Fitting a minibinder to a RelE/ParE family toxin

How does a small protein hold on to a surface where greasy and charged side chains lie side by side? That was the problem posed by this type II toxin-antitoxin system toxin of the RelE/ParE family, from Alphaproteobacteria. Its helices presented leucines and isoleucines among arginines and acids, and covering the former risked taking water away from the latter.

Here is the target: MEKDGTRPGVLDDRAIRTECGRPRMRLKAGDGFDKFLLTVGPGQCRAGCAGMSHLLTGPAERDILDILRTTRTRFGTAQLRTYAMLIDRAIHMVAEDPGRPGMLPRPELGPDVRLFHLELAAGRRGAAAHCLYYTTGLLPDGTVGTIILRVLHEGMEPRRKVARSLTGLAS

And here is the 63-residue starting binder: MPKPKSEVFFIEIAGRPYLAIDNYVIDELQLYKLDGPLSEEERRAVAAEGERLLRRQEEEYNA

Predicted complex (target, then binder):
């Protein structure tokens, strides 16, 4: 029987560096799985190292993970996979064309803030209940691209949540 | 309604791969962010280790 709670993740939050010096992965704390990932997948910095087209902010990432956890609990793994794919598709759609048909400008939420309802990525009315809030700005690689600020249920009040995400970018 | 089964799989969010461990024995979805694309061999190895972690979690829960 392993000891409970002792040093399972002394190295848990360490970034694995690639040959290019970029962090390879960020691992969840708590067990020996982190050490496995350090030994299995050495980073490759090859001809496929393309620049970013978008940035998923910390708040937006947390929104998505929470949505997926809720989807799993209510509807099961098949819907989890489907909804993850839908969110990914919507993000790529607004990254490719930030002014695409169906987006709504939301300048009251912040400079160049826009809204895109996920049902528009599904191609079927009622297939999604969340809205993607995004802006355009400077990405960490120095290029201009799409910044995903939040992913919120359509019934949520967005002002404070979007403002908090924008403040996080400035710091 | 069918009983949900625990499983290990990959999802992609905003161009980033995640390993998902969906453990219905402990009622927990675990998501591990992966660094960049993995080769097919690396994916199989990561998934296999995910399966081992899932089994260990189930054993510890039942102990």
């Amino acid at each position: 029987m392993e000891k409970d709670g002792t040093r399972p993740g002394v190295l848990d939050d360490r970034a694995i560096r690639t040959e290019c010096g970029r962090p390879r992965m960020r691992l969840k704390a708590g067990d020996g799985f982190d050490k496995f990932l350090l030994t299995v997948g050495p980073g490759q910095c090859r001809a496929g190292c393309a620049g970013m087209s978008h940035l998923l902010t910390g708040p937006a990432e947390r929104d998505i993970l929470d949505i997926l956890r809720t989807t799993r609990t209510r509807f099961g793994t098949a819907q989890l996979r489907t909804y993850a794919m839908l969110i990914d598709r919507a993000i790529h759609m607004v990254a490719e064309d930030p002014g695409r048909p169906g987006m709504l400008p939301r300048p009251e939420l912040g400079p160049d803030v826009r809204l895109f309802h996920l049902e528009l990525a599904a191609g079927r009315r009622g297939a999604a209940a969340h809205c993607l809030y995004y802006t355009t700005g400077l990405l960490p690689d120095g290029t201009v691209g799409t910044i995903i600020l939040r992913v919120l249920h359509e019934g949520m009040e967005p002002r404070r949540k979007v403002a908090r995400s924008l403040t996080g970018l400035a710091s | 309604m069918p009983k949900p089964k625990s499983e290990v799989f990959f999802i992609e969010i905003a161009g980033r791969p995640y390993l998902a461990i969906d453990n219905y024995v402990i009622d927990e979805l675990q998501l591990y962010k992966l660094d960049g694309p993995l080769s097919e061999e690396e994916r199989r190895a990561v998934a296999a280790e995910g399966e081992r972690l899932l089994r260990r979690q189930e054993e510890e829960y039942n102990a």

Every structure and binding effect we will discuss was predicted by computer, and none was measured in a laboratory. The binder met the target mainly with three strands and their loops, and also carried a helix. Each candidate was made from the running best and compared with it. All mutations were in the binder.

We began with I11L+D27E. The binder's I11 rested against target A84, and its D27 formed a salt bridge with target R72. As far as binding goes, the pair was predicted to be detrimental. The candidate could not be placed reliably on the target. Both mutations were conservative, so side-chain shape or reach may have mattered at one of these positions.

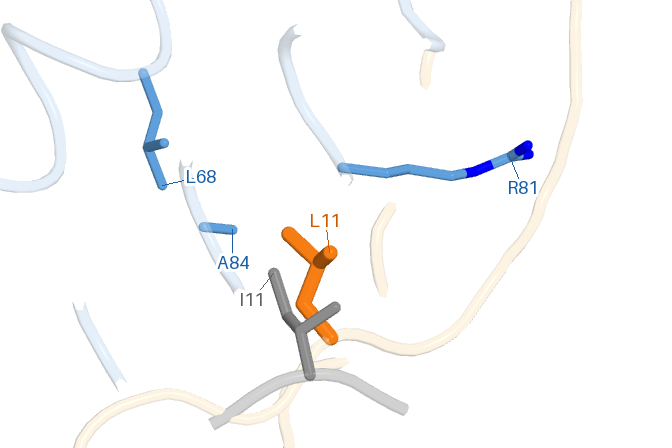
I11L near target L68, R81 and A84, with the old side chain gray, the new one orange and target residues blue. Only one of the repeated predictions is pictured each time, with dashes for its possible hydrogen bonds; some don't hold up in repeat predictions, and the text doesn't count them.

Next came D22E+R56E. D22 lay against target R72, paired with its charge and hydrogen-bonded to target T77, while the binder's R56 had no lasting contact. The predicted interaction suffered badly, and no dependable bound structure emerged. An extra methylene could have pushed the carboxylate out of register, although the charge reversal in the helix may also have hurt.

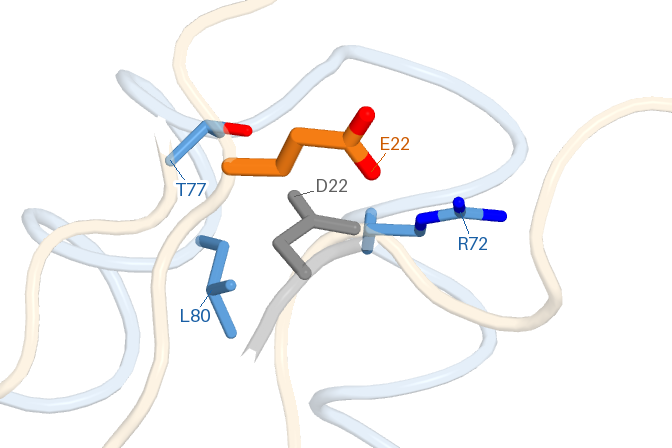
D22E, overlaid on the earlier pose, with target R72, T77 and L80.

In A14G+L19E, the alanine had touched target L56 and I91 and made backbone hydrogen bonds to target H54 and D88. The leucine had leaned on target F33. There was reason to expect weaker binding. Glycine kept the hydrogen bonds but lost the nonpolar contacts, and glutamate left F33. The binder moved, and its N23 and Y24 let go of target R72. Putting a charge beside an aromatic ring was one plausible cost.

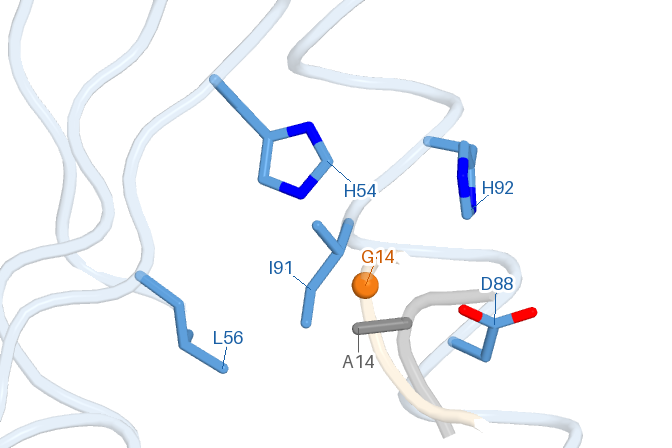
A14G with target H54, L56, D88 and I91.

Q30N+K33E changed a glutamine with no regular partner and a lysine that formed a salt bridge with target E61. Together, they appeared to disfavor binding in the model. Neither new residue engaged the target, and the binder's Y18 lost its hydrogen bond to E61 as well. Replacing attraction with like charges was the likely problem.

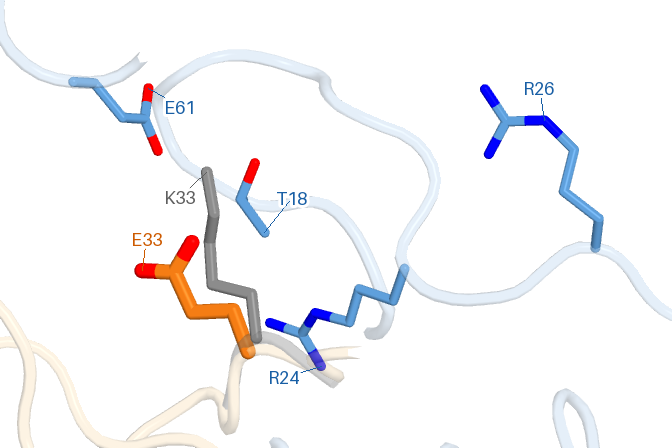
K33E with target R24, R26 and E61.

I11Y+L34M replaced the isoleucine against target A84 and a loop leucine that only grazed target M25 and L37. This was computed to be very unfavorable for binding, and the binder's position became uncertain. Tyrosine may have been too bulky there. Since the leucine candidate had also fallen short, isoleucine's particular shape may have suited the spot, though neither mutation was tested alone.

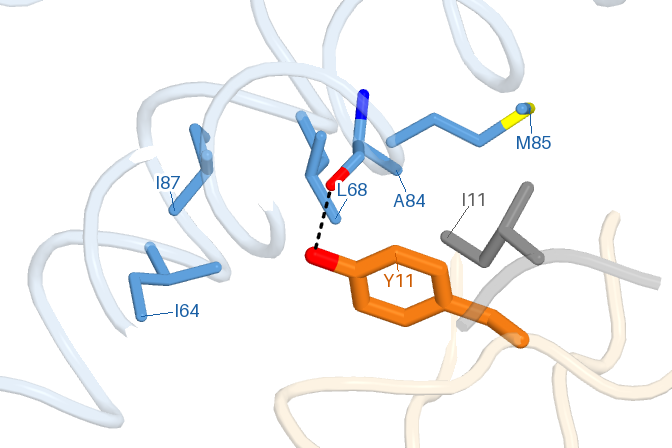
I11Y with target I64, L68, A84 and I87.

With I13K+G50F, we had an isoleucine that touched target I64 and a helix glycine that stayed clear of the target. For predicted binding, the pair was strongly detrimental and yielded no trustworthy complex. Lysine may have brought a charge into a nonpolar contact, or phenylalanine may have crowded the binder's own fold.

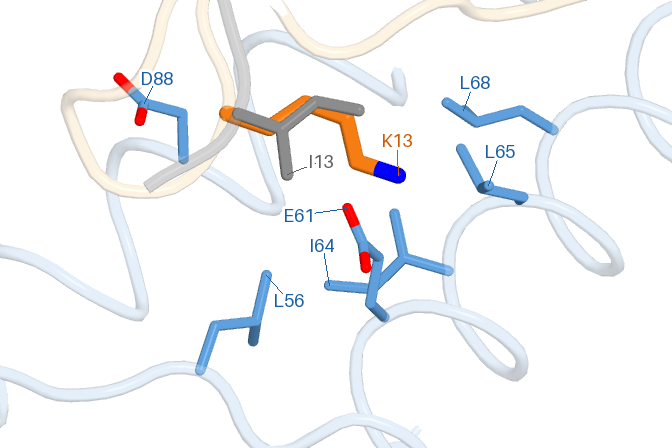
I13K, overlaid on the earlier pose, with target E61, I64, L65 and L68.

Then came Y18K+L29D. Y18 hydrogen-bonded to target E61, and L29 nestled against target R69, R72 and L80. The modelled interaction suffered greatly, leaving the binding geometry unresolved. On paper, both new charges complemented their neighbors. But arginine also has a hydrocarbon stem, and the leucine was probably covering nonpolar surface that aspartate could not.

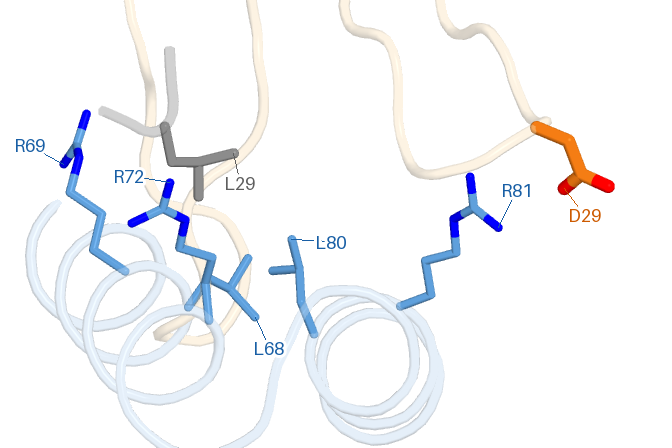
L29D, overlaid on the earlier pose, with target R69, R72 and L80.

L31F+L53I altered a strand leucine touching target L65 and a helix leucine with no lasting contact. There was reason to expect much stronger binding, and this became the running best. F31 reached both L65 and L68 of the target, while I53 met target F33. The binder resettled, bringing its Y32 against target L27 and its E42 against target F36, but losing the N23 hydrogen bond to target R72. Broader nonpolar coverage probably helped, and either mutation could have contributed.

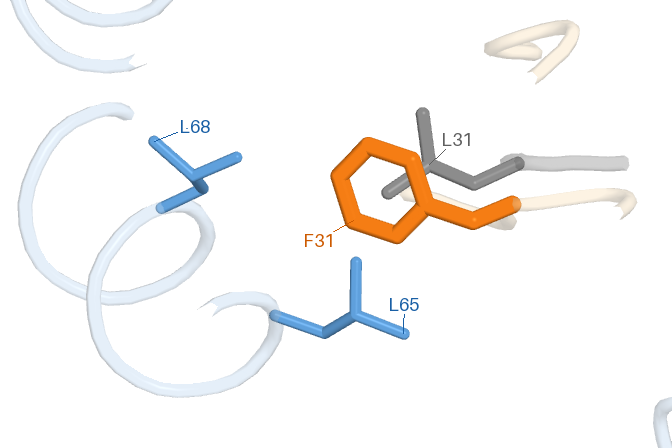
L31F with target L65 and L68.

On that background came A14G+A47L. A14 still touched target L56 and I91 and hydrogen-bonded to target H54 and D88, while A47 had no target partner. The pair appeared to favor predicted binding and became the running best. Glycine again kept only the backbone bonds, L47 made no lasting contact, and the binder's Y32 left target F33. These contacts did not explain the gain. Glycine's acceptance here did suggest that L19E had been the earlier liability, although the backgrounds differed.

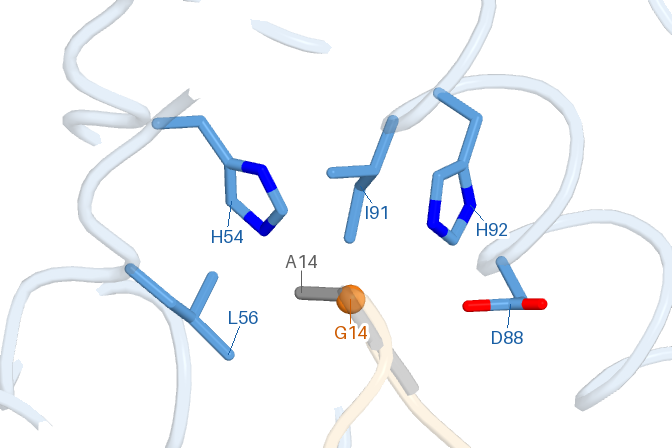
A14G with target H54, L56, D88 and I91.

V46L+I53F enlarged two helix residues. In the running best, V46 touched target F33 and F36, and I53 now lay against target L27. The pair was predicted to be unfavorable for binding. L46 only brushed L27, F53 found no stable partner, and the binder's Y24 lost its hydrogen bond to target T77. The larger side chains may have fitted this face of the helix poorly.

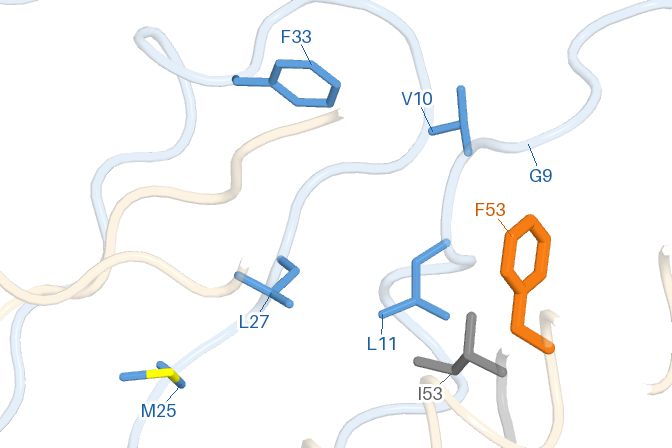
I53F with target M25, L27 and F33.

In L34H+E49Y, the leucine had been skimming target L38 and the glutamate had rested on target F33. As far as modelled binding goes, this was severely detrimental. No convincing complex formed, so the contacts offered no explanation. The other mutation at binder position 34 had also accompanied a large loss, but neither was isolated.

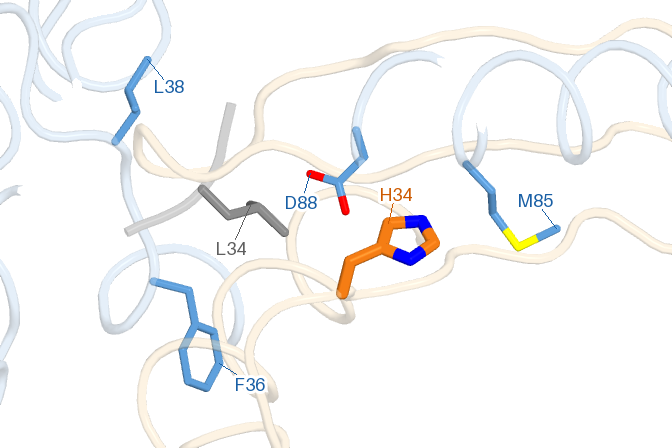
L34H, overlaid on the earlier pose, with target F36 and L38.

Y18F+K33P changed two partners of target E61, the hydrogen-bonding tyrosine and the salt-bridging lysine. The predicted interaction suffered heavily. F18 still touched E61 but had no hydroxyl to offer, and P33 met target R24. The binder's R16 picked up a salt bridge to E61, evidently too little compensation. Proline, lacking a backbone NH, may also have disturbed the strand.

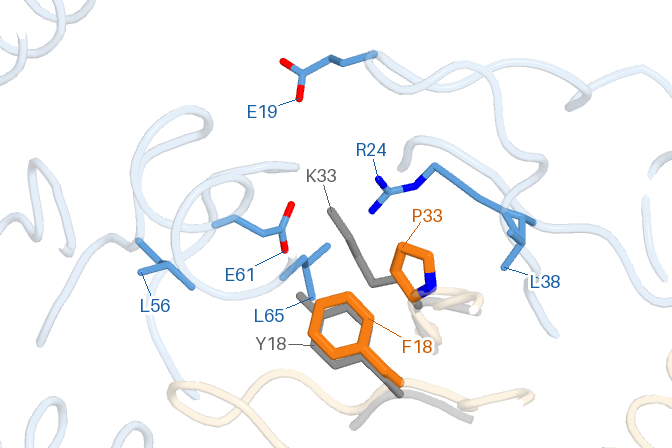
Y18F+K33P with target R24, E61 and L65.

L19Q+D22E involved a leucine now only lightly touching target F33, and the aspartate that held target R72 and T77. There was reason to expect far weaker binding, and the model gave no reliable placement. D22E had now appeared in two large losses with different partners, strengthening the suspicion that length mattered as well as charge. A polar residue at binder position 19 also remained suspect.

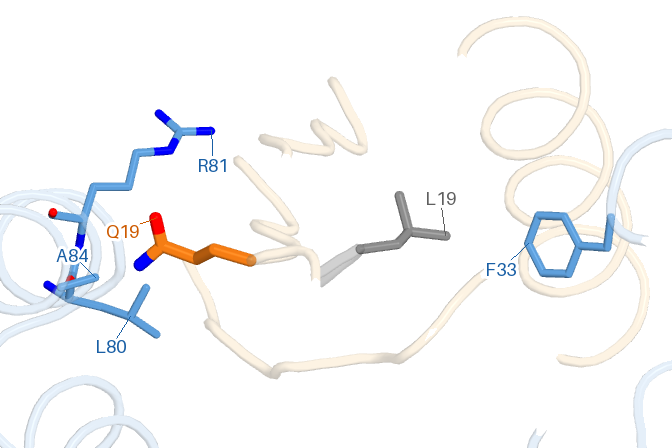
L19Q, overlaid on the earlier pose, with target F33, L80, R81 and A84.

D22W+F31V replaced that same aspartate and the phenylalanine, which now spanned target L65, L68 and R69. Together, they appeared to disfavor binding strongly in the calculation, and the arrangement of the complex was doubtful. Tryptophan could not supply the salt bridge, and valine probably covered too little of the leucine patch.

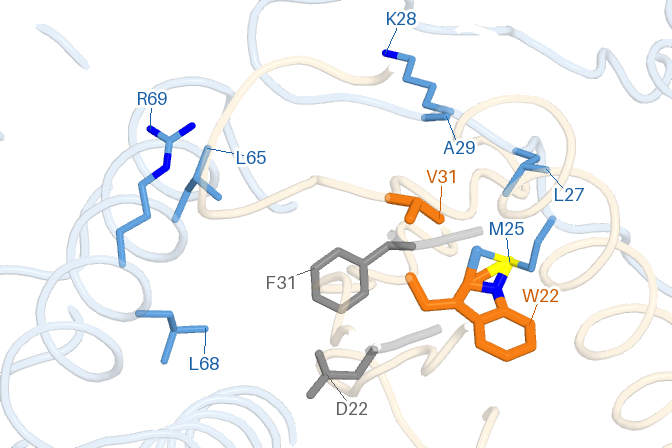
D22W+F31V with target L27, L65, L68 and R69.

Next was K33R+Q57F, at the lysine paired with target E61 and a helix glutamine touching target M25. This was computed to be unfavorable for binding. Yet arginine kept the salt bridge, F57 reached target I16, M25 and L27, and the binder's L38 gained contact with target G41 and P42. The added contacts did not account for the decline, a reminder that touching more need not mean fitting better.

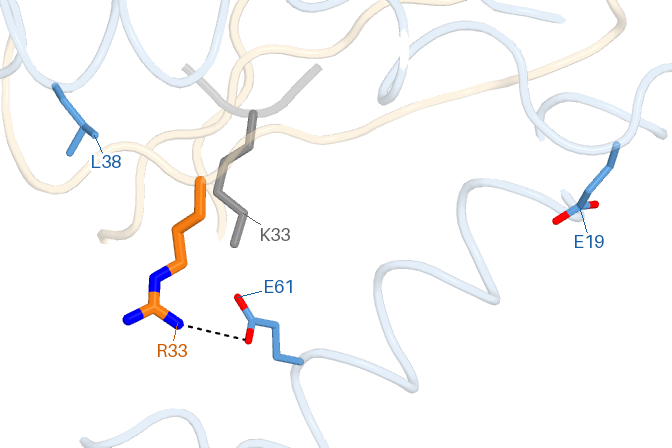
K33R with target E19, L38 and E61.

In E7Q+L29V, the glutamate had touched target T77 and formed a salt bridge with target R81. The leucine had lain against target R69, R72 and L80, with a backbone hydrogen bond to R69. For predicted binding, the pair was beneficial and became the running best. Q7 only grazed its old partners, and V29 kept the nonpolar contacts without the hydrogen bond. The binder's F31 now reached target L80, its Y18 target L65, and its E42 target V40. Valine, compact and at home in strands, may have let the neighbors settle closer, though the credit belonged to the pair.

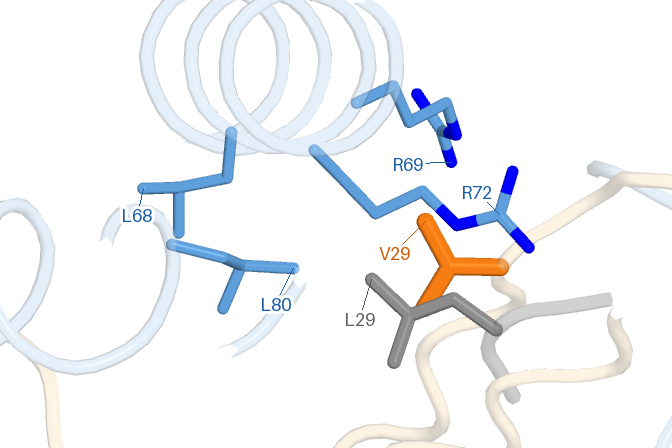
L29V with target L68, R69, R72 and L80.

K33D+S39W changed the lysine bridging to target E61 and a loop serine at the fringe of target R46. The modelled interaction suffered sharply. The binder adopted a different pose, with D33 just brushing target R69 and W39 holding nothing. As with glutamate earlier, an acid at this position probably sat poorly opposite E61.

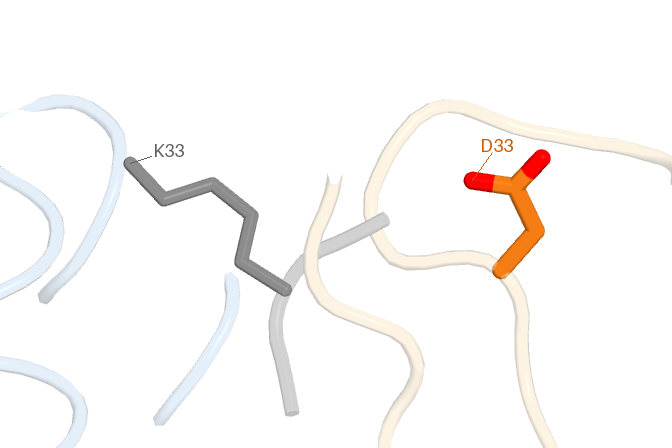
K33D, with the old binder overlaid on the new pose and no target residue near enough to draw.

E12Y+E41K replaced a glutamate lying close to the like charge of target D88, and a helix glutamate with no regular partner. There was reason to expect binding to be neither stronger nor weaker, and the running best stood. Y12 lightly touched target A84 and D88, while K41 stayed free. Perhaps the repulsion had been mild, or the effects cancelled.

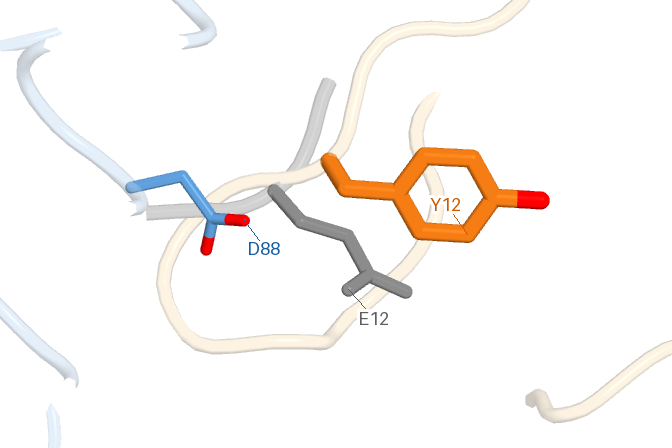
E12Y with target D88.

The best design overall therefore carried L31F+L53I, A14G+A47L and E7Q+L29V. It was predicted to bind far better than the start, with a confidently modelled interface.

Here is its sequence: MPKPKSQVFFIEIGGRPYLAIDNYVIDEVQFYKLDGPLSEEERRAVLAEGERILRRQEEEYNA

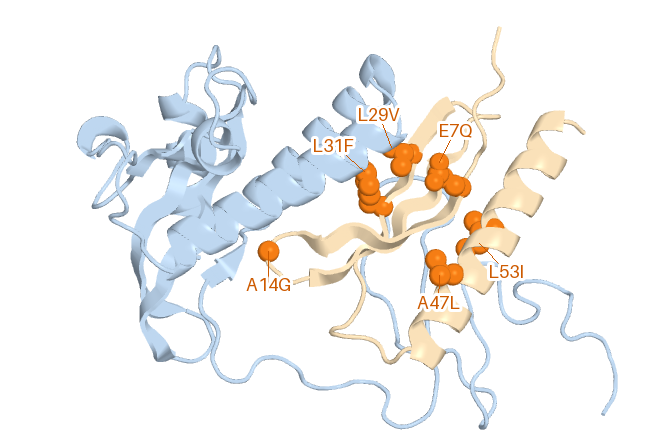
The whole final complex, with the target pale blue, the binder pale orange and side chains that differ from the start as orange spheres.

So what did this target want? The predictions favored a well-fitted nonpolar center: the binder's aromatic F31 across target L65, L68, R69 and L80, compact V29 beside it, F9 against target T77, L80 and R81, and isoleucines 11 and 13 against target A84 and I64. On the binder's helix, I53 added a contact with target L27.

Around that center, they favored specific polar partners. Short acids at binder positions 22 and 27 met target R72, with the binder's D22 and Y24 also hydrogen-bonding to target T77. The binder's Y18 hydroxyl and K33 charge served target E61, and the backbone of its G14 and G15 engaged the target's H54 and D88 region. The salt bridge to target R81 appeared dispensable.

Because mutations came in pairs, the warnings were inferences. The predictions argued against charges at binder positions 13 and 29, polar residues at 19, acids or proline at 33, longer side chains at 22, and extra bulk at 11, 46 or 53. They favored matching shape as well as charge, with nonpolar side chains sized to the surface beneath them.